Refining a minibinder against Streptococcus uberis SUB0431

The target was the UPF0298 protein SUB0431 from Streptococcus uberis.

Target sequence: MFEKQKRVGLVVYLYYNRDARKVHKYGDVYYHSKKGRYLVMYVNQNDLEEKMKELQKLKFVKEAVASAFDEIDHQFVGNLHREAN

Starting minibinder sequence: PSEEEEELLRLIYEYLARRAGGDPRLIEIARDFIEALRERGPSPEAIILAFNVFEVFVEEARRRARQ

Folding the sequences together gives this model.
């Protein structure tokens, strides 16, 4: 597979927490907030548009929002690791 | 968890808390992200995911404040 290392985070809001399991097949679910009724997950950048369209068509999904990618995050994260040492 | 990992998590939390700007909902979200990072390990990829996704909530909060 010629997949890049870049993955894009997204928030998937649910009407009901019980439907969270149905979202897992669309990407890598990282965290489920029951209080907020949302999932945090990521997908490969190459699949983002397709997965967003699929998610937004699901009747149990209230809203799906993708994060913007920022190259500065890589440099900032590297700086955090150095500061923690 | 190691001392280095806990210091890293503290630095990440401080970053998210500054982005939260005192919004209690954003602070709660930031704490939840720290717990997720602690459970799965704060790899560089996971930290980037957390930062990028946190901005979704920041933008949502900013939109509400303008209305």
């Amino acid at each position: 597979m010629f997949e890049k290392q870049k993955r894009v985070g997204l928030v998937v809001y649910l009407y009901y927490n019980r439907d969270a399991r149905k979202v897992h097949k669309y990407g890598d679910v990282y965290y489920h907030s029951k209080k907020g009724r949302y999932l945090v997950m990521y997908v490969n950048q190459n699949d983002l548009e397709e997965k967003m369209k699929e998610l937004q068509k699901l009747k149990f999904v209230k809203e799906a929002v993708a994060s913007a990618f920022d190259e500065i995050d890589h440099q900032f994260v590297g700086n955090l690791h150095r500061e923690a040492n | 968890p190691s001392e280095e990992e806990e210091e890293l998590l503290r630095l990440i939390y401080e970053y998210l808390a500054r982005r939260a700007g005192g919004d209690p909902r954003l602070i709660e979200i930031a704490r939840d992200f720290i717990e997720a990072l602690r459970e799965r390990g704060p790899s560089p990829e996971a930290i980037i995911l957390a930062f990028n996704v946190f901005e979704v909530f920041v933008e949502e909060a900013r939109r509400r404040a303008r209305q």

All structures and binding outcomes described here were computed by a predictive model rather than measured.

The first step put leucine in place of Phe51 and glutamate in place of Phe57, both on the binder's third helix. Predicted affinity decreased sharply. Phe51 had rested against the target's Phe76, Val77 and Leu80, and Phe57 against its Val11, Tyr13 and Tyr38. With one ring exchanged for a smaller side chain and the other for a charge, the model could not place the binder reliably. The starting design remained the running best.

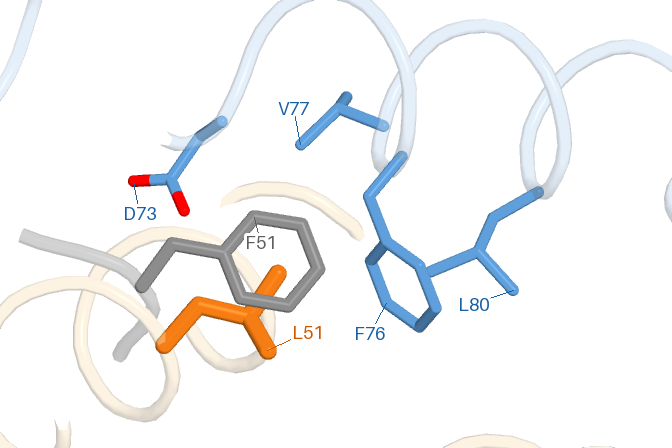
Leucine (orange) in place of Phe51 (gray), with target residues Asp73, Phe76, Val77 and Leu80 in blue. Throughout, dashed lines are the polar contacts of just the one model drawn; only those that persist from model to model count as bonds in the text.

Step two tried glutamine in place of Ile47, asparagine in place of Ile48 and tryptophan in place of Phe51. The combination was expected to reduce affinity and was dropped. The isoleucines had covered a target helix around Val77, whereas Gln47 only grazed the target's Leu80 and Asn48 shifted to its Ile72. Trp51 kept the old ring's partners and added more, so the loss of hydrophobic packing by the isoleucines was a plausible cause.

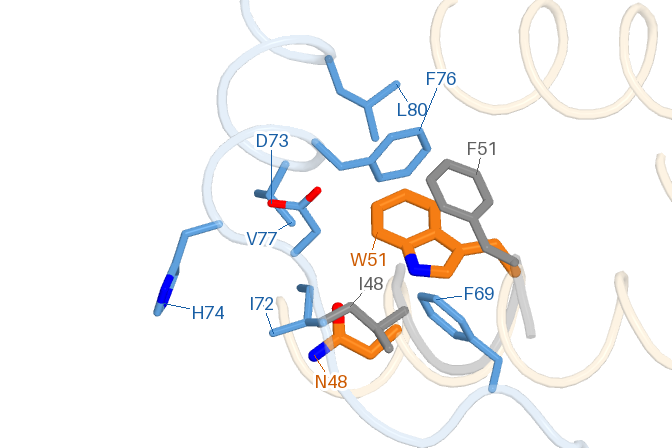
Tryptophan in place of Phe51 and asparagine in place of Ile48, near target Phe69, Ile72, Phe76, Val77 and Leu80.

On the first helix, step three introduced tryptophan in place of Leu11 and isoleucine in place of Tyr15. The modelled interface deteriorated, and neither was kept. Trp11 still lay against the target's Glu83 and Ala84 and added hydrogen bonds to their backbone. The shorter Ile15, however, lost the tyrosine's contact with target Phe76, which may have outweighed that gain.

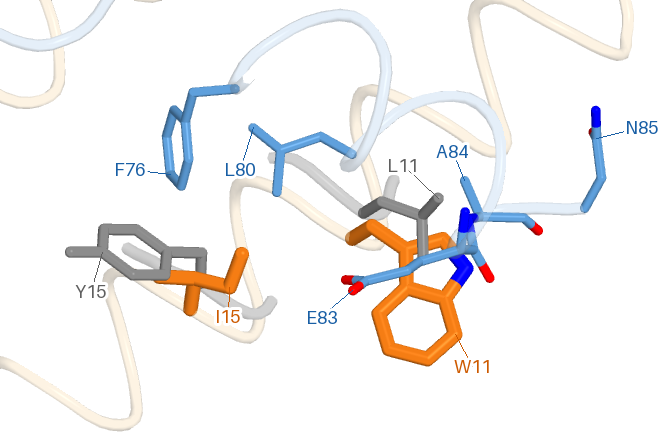
Tryptophan in place of Leu11 and isoleucine in place of Tyr15, with target Phe76, Leu80, Glu83 and Ala84.

Step four put glutamine in place of Phe57 and arginine in place of Glu60. Predicted affinity increased, making this the running best. Gln57 gave up the ring's packing with target Val11 and Tyr38 but hydrogen-bonded to target Tyr13, as Glu60 had done before. Arg60 lay against that tyrosine and formed a salt bridge with the target's Glu63, as did the binder's Arg63. Removing a negative charge near Glu63 probably helped, despite the target's positive Lys62 nearby, though the two substitutions were not tested separately.

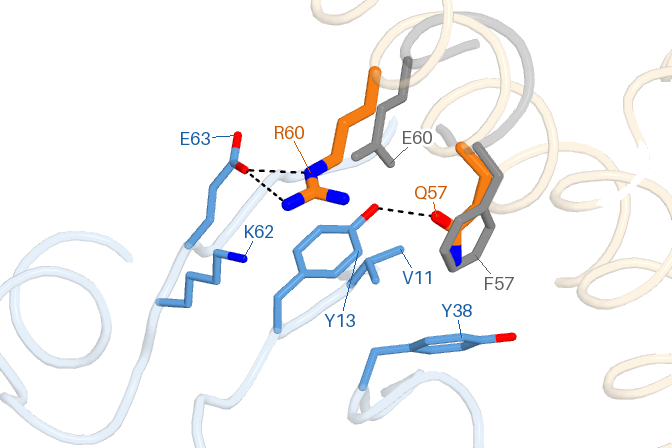
Glutamine in place of Phe57 and arginine in place of Glu60, with target Val11, Tyr13, Tyr38, Lys62 and Glu63.

Step five combined phenylalanine in place of Ile29 on the second helix, threonine in place of Pro42 in a loop, and valine in place of Gln57. These were predicted to be tolerated but offered no gain, so the running best stood. Phe29 made firmer contact with target Tyr38, and Thr42 brushed target His81. Val57 lost the hydrogen bond to target Tyr13, suggesting that the bond was dispensable or that other contacts made up for it.

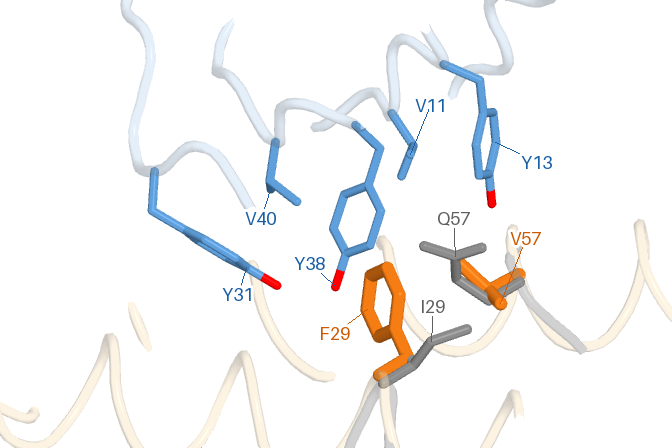
Phenylalanine in place of Ile29 and valine in place of Gln57, with target Val11, Tyr13, Tyr31 and Tyr38.

In step six came methionine in place of Leu8 and methionine in place of Gln57. Predicted affinity was essentially unchanged, and the pair was not retained. Met57 traded the hydrogen bond for packing against the target's Val11, Tyr13 and Tyr38. On the first helix, Met8 kept target Ala84 but lost Leu80 and His81, so gains and losses may have cancelled.

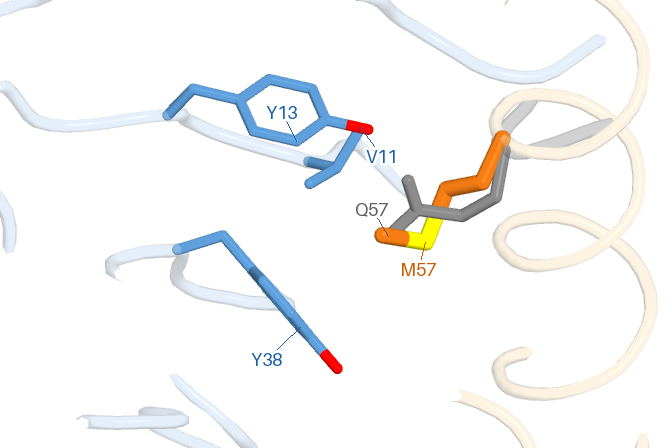
Methionine in place of Gln57, beside target Val11, Tyr13 and Tyr38.

Step seven tested isoleucine in place of Leu49 and glutamine in place of Arg63. By the model, this design was far less likely to bind, and it was discarded. Leu49 had nestled against Tyr30, Val40 and Tyr42 on the target's strands, while Arg63 had paired with target Glu63. No dependable bound structure emerged. Isoleucine branches closer to the backbone and may have fitted poorly, and neutral glutamine cannot form a salt bridge.

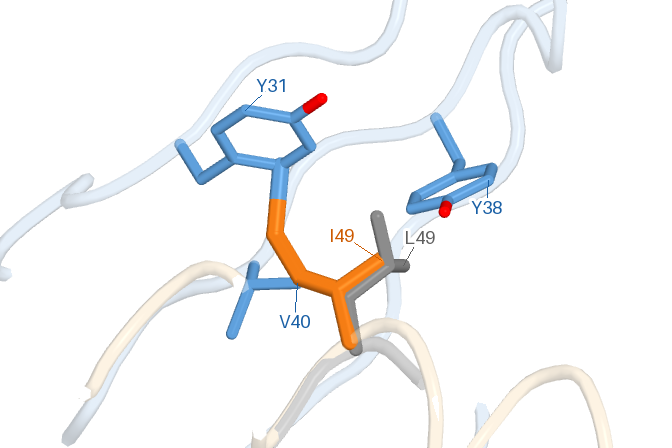
Isoleucine in place of Leu49, with the old binder laid onto the new pose and target Tyr31, Tyr38 and Val40 drawn.

Step eight placed phenylalanine in place of Ala46 and asparagine in place of Leu49. This was predicted to be severely damaging and was also rejected. Both original residues had touched the target's Tyr30. The new binder's position was uncertain, but a bulky ring could have crowded that tyrosine, and a polar amide would be a poor match for the patch leucine had covered.

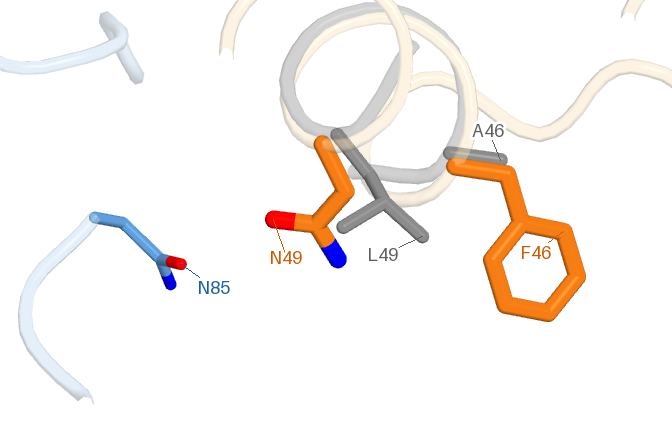
Asparagine in place of Leu49 and phenylalanine in place of Ala46, with the old binder laid onto the new pose and target Asn85 drawn.

With phenylalanine in place of Glu45 and arginine in place of Asn52, step nine was expected to reduce affinity greatly, leaving the running best unchanged. Glu45 had formed a salt bridge with the target's Arg7 and leaned on its Tyr42. Asn52 had only skimmed the target loop at Ser67, Asp70 and Ile72. The model found no convincing arrangement, perhaps because the charge pair was gone or because arginine crowded the loop.

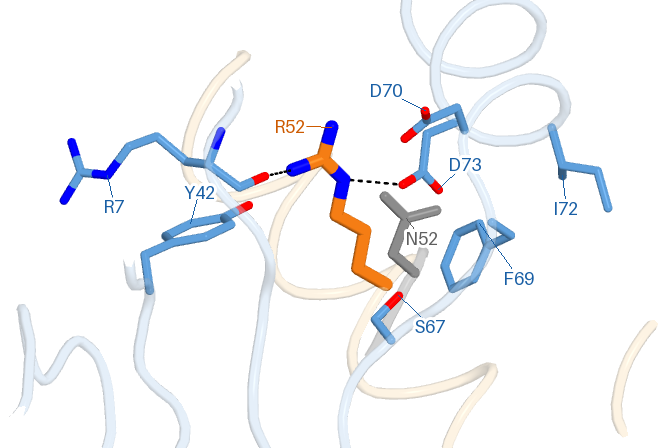
Arginine in place of Asn52, with target Arg7, Tyr42, Ser67, Phe69, Asp70 and Ile72.

Step ten altered all three helices, with tyrosine in place of Leu11, methionine in place of Arg40 and tryptophan in place of Asn52. Predicted affinity fell steeply, and none was carried forward. Leu11 had contacted target Glu83 and Ala84, and Arg40 had hydrogen-bonded to the backbone of target Tyr30, a role methionine's side chain could not fill. Tryptophan also added bulk beside the target loop. Without a reliable complex, the cause remained open.

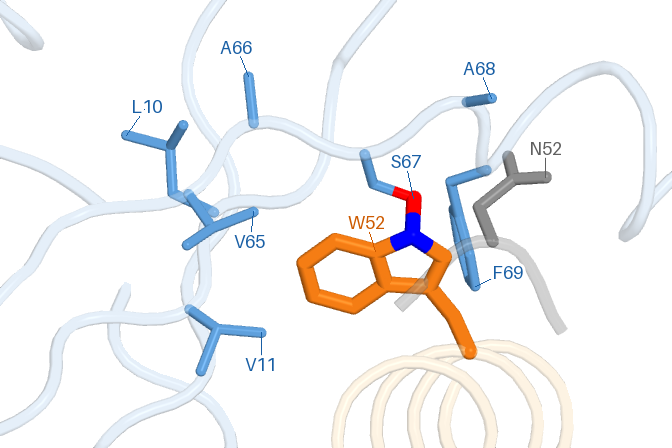
Tryptophan in place of Asn52, with target Leu10, Val11, Val65, Ser67 and Phe69.

Step eleven paired aspartate in place of Glu7 with leucine in place of Phe51. The design was about as likely to bind, by the model, and did not displace the running best. Asp7 preserved the contact with target Ala84, while Leu51 stayed on target Phe76 and exchanged Leu80 for Asp73. A ring thus seemed unnecessary at position 51. That pointed to Glu57 as the likelier problem in step one, although the surrounding sequence differed.

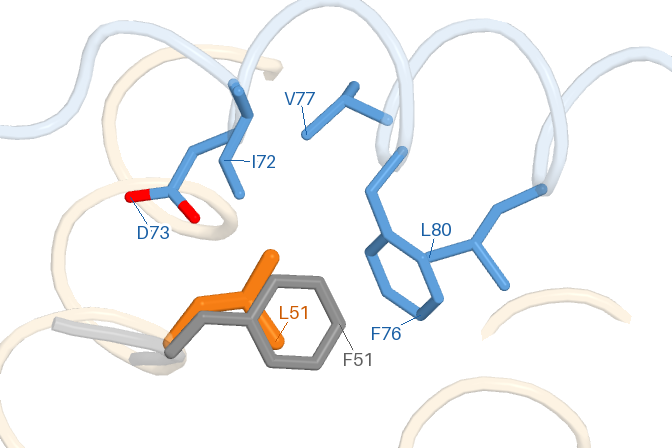
Leucine in place of Phe51, with target Ile72, Asp73, Phe76, Val77 and Leu80.

Step twelve used aspartate in place of Glu45 and phenylalanine in place of Gln57. The modelled interface deteriorated badly, and the pair was dropped. The shorter Asp45 formed its salt bridge with target Lys4 instead of target Arg7. Phe57 met the target's Val11 and Tyr38 but lost Tyr13. Contacts along the binder's first helix also changed, hinting at a wider shift in how it sat.

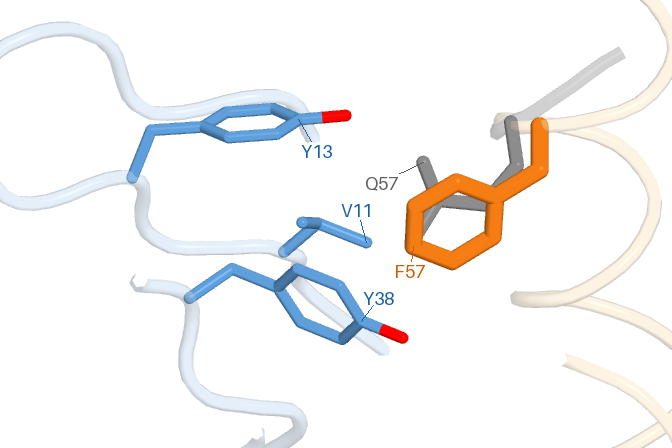
Phenylalanine in place of Gln57, beside target Val11, Tyr13 and Tyr38.

Step thirteen brought leucine in place of Asn52 and isoleucine in place of Gln57. A large decrease in predicted affinity ruled it out. Both amides, one beside the target loop and one bonded to target Tyr13, had become hydrophobic, and the model no longer settled on a binding position. Since valine and methionine had been tolerated at 57, Leu52 was the stronger suspect.

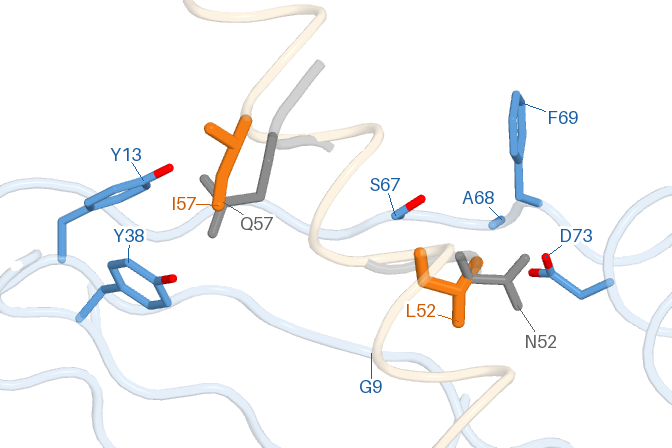
Leucine in place of Asn52 and isoleucine in place of Gln57, with target Tyr13, Tyr38, Ser67 and Phe69.

Step fourteen put arginine in place of Glu7 and glycine in place of Ala46. Together they were expected to enhance affinity, and the design became the running best. The binder's Arg7 kept the packing on target Ala84 and added a hydrogen bond to its backbone. Arginine suits the exposed carbonyls at the end of a helix, which may explain the gain. Gly46 touched target Tyr30 more lightly than alanine had, and the extra room could also have mattered.

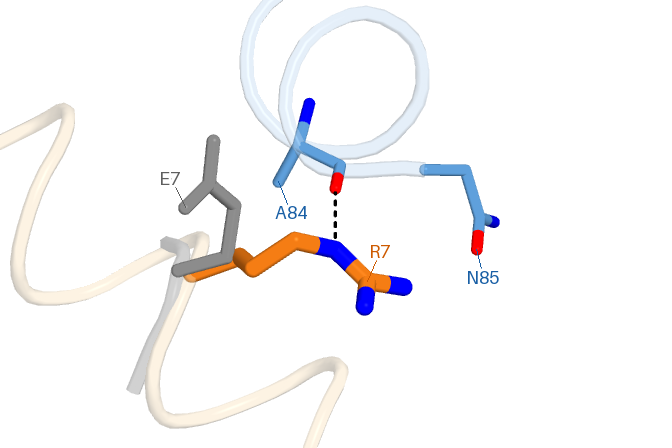
Arginine in place of Glu7, with target Ala84 and Asn85.

Step fifteen tried aspartate in place of Glu28 on the second helix and histidine in place of Asn52. The pair was predicted to be highly damaging and was not kept. Asp28 retained the salt bridge to target Lys35, and His52 gained hydrogen bonds to target Ser67 and the backbone of Ile72. Some packing on target Leu80 and Tyr38 disappeared elsewhere, but the contacts did not explain so large a decline.

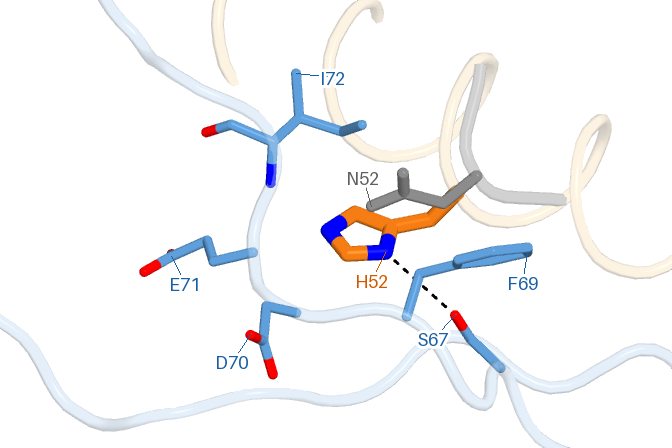
Histidine in place of Asn52, with target Ser67, Phe69, Asp70, Glu71 and Ile72.

Step sixteen combined asparagine in place of Asp23, glutamate in place of Pro44 and valine in place of Ala50. The modelled interface improved slightly, and all three entered the running best. At the start of the third helix, Glu44 kept proline's contact with target Val77 and added a hydrogen bond to target His74. Val50 just reached target Tyr30, while Asn23, in a loop, made no lasting contact. The new bond was a plausible contributor, though it was not isolated.

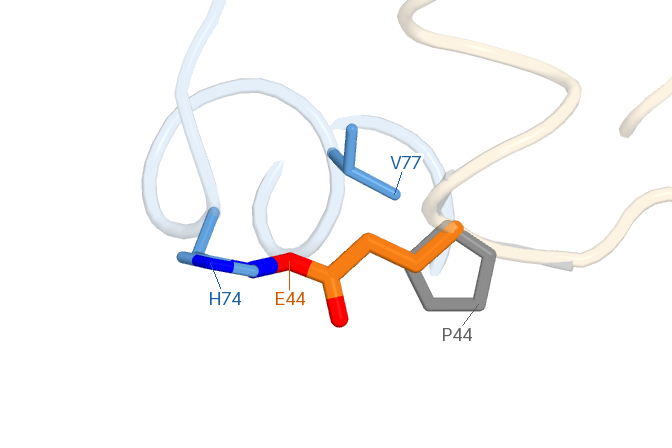
Glutamate in place of Pro44, with target His74 and Val77.

Step seventeen introduced methionine in place of Tyr15 and arginine in place of Gln57. Predicted affinity held about level, so the running best stayed. Met15 reached target Leu80 as well as Phe76, and Arg57 hydrogen-bonded to target Tyr38 as well as Tyr13. Losses elsewhere, including the bond from the binder's Arg7 to target Ala84, may have offset these additions.

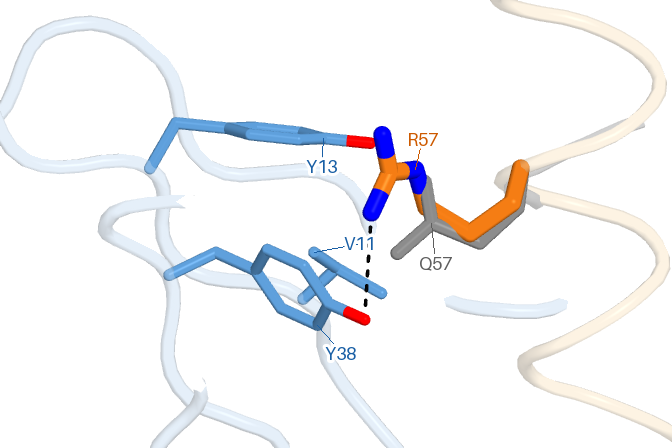
Arginine in place of Gln57, beside target Val11, Tyr13 and Tyr38.

The best design overall came from step sixteen and was, by the model, far more likely to bind than the starting one. Its confidently predicted complex carried Gln57 and Arg60 from step four, Arg7 and Gly46 from step fourteen, and Asn23, Glu44 and Val50 from step sixteen.

Final minibinder sequence: PSEEEERLLRLIYEYLARRAGGNPRLIEIARDFIEALRERGPSEEGIILVFNVFEVQVERARRRARQ

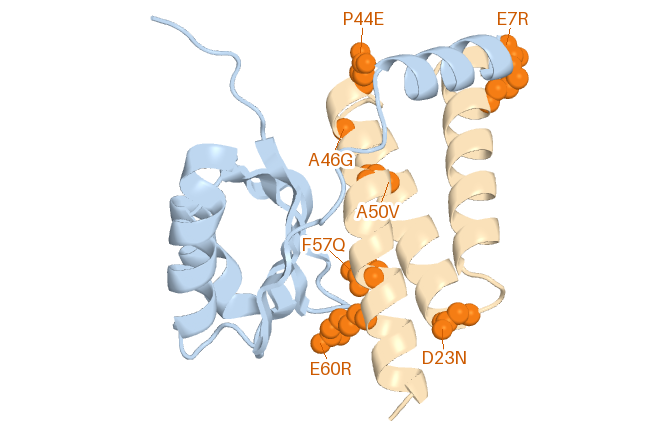
The final complex, with the target in pale blue, the binder in pale orange and side chains that differ from the start as orange spheres.

For this target, the predictions favored a binder whose third helix carried a hydrophobic centre. Leu49, Val53 and Val56 covered the target's strands, helped by Phe33 from the second helix. Ile47, Ile48 and Phe51 met the target helix bearing Phe76, Val77 and Leu80, as did Leu8, Leu11 and Tyr15 from the binder's first helix. Leucine appeared acceptable at binder position 51, and methionine at 8 and 15.

Around that centre, the model preferred polar side chains matched to specific partners: Glu45 with target Arg7, Glu44 with target His74, Arg60 and Arg63 with target Glu63, and the binder's Arg7 with the backbone of target Ala84. Position 57, facing target Tyr13, accepted glutamine, valine, methionine or arginine.

Because substitutions always came in groups, the warnings are inferences. The predictions argued against polar residues at binder positions 47 and 48, glutamate at 57, and replacing Glu45 or Leu49. Most consistently, they favored keeping the small, polar Asn52 beside the target loop. Its contacts looked minor, yet every design with arginine, tryptophan, leucine or histidine there had much lower predicted affinity.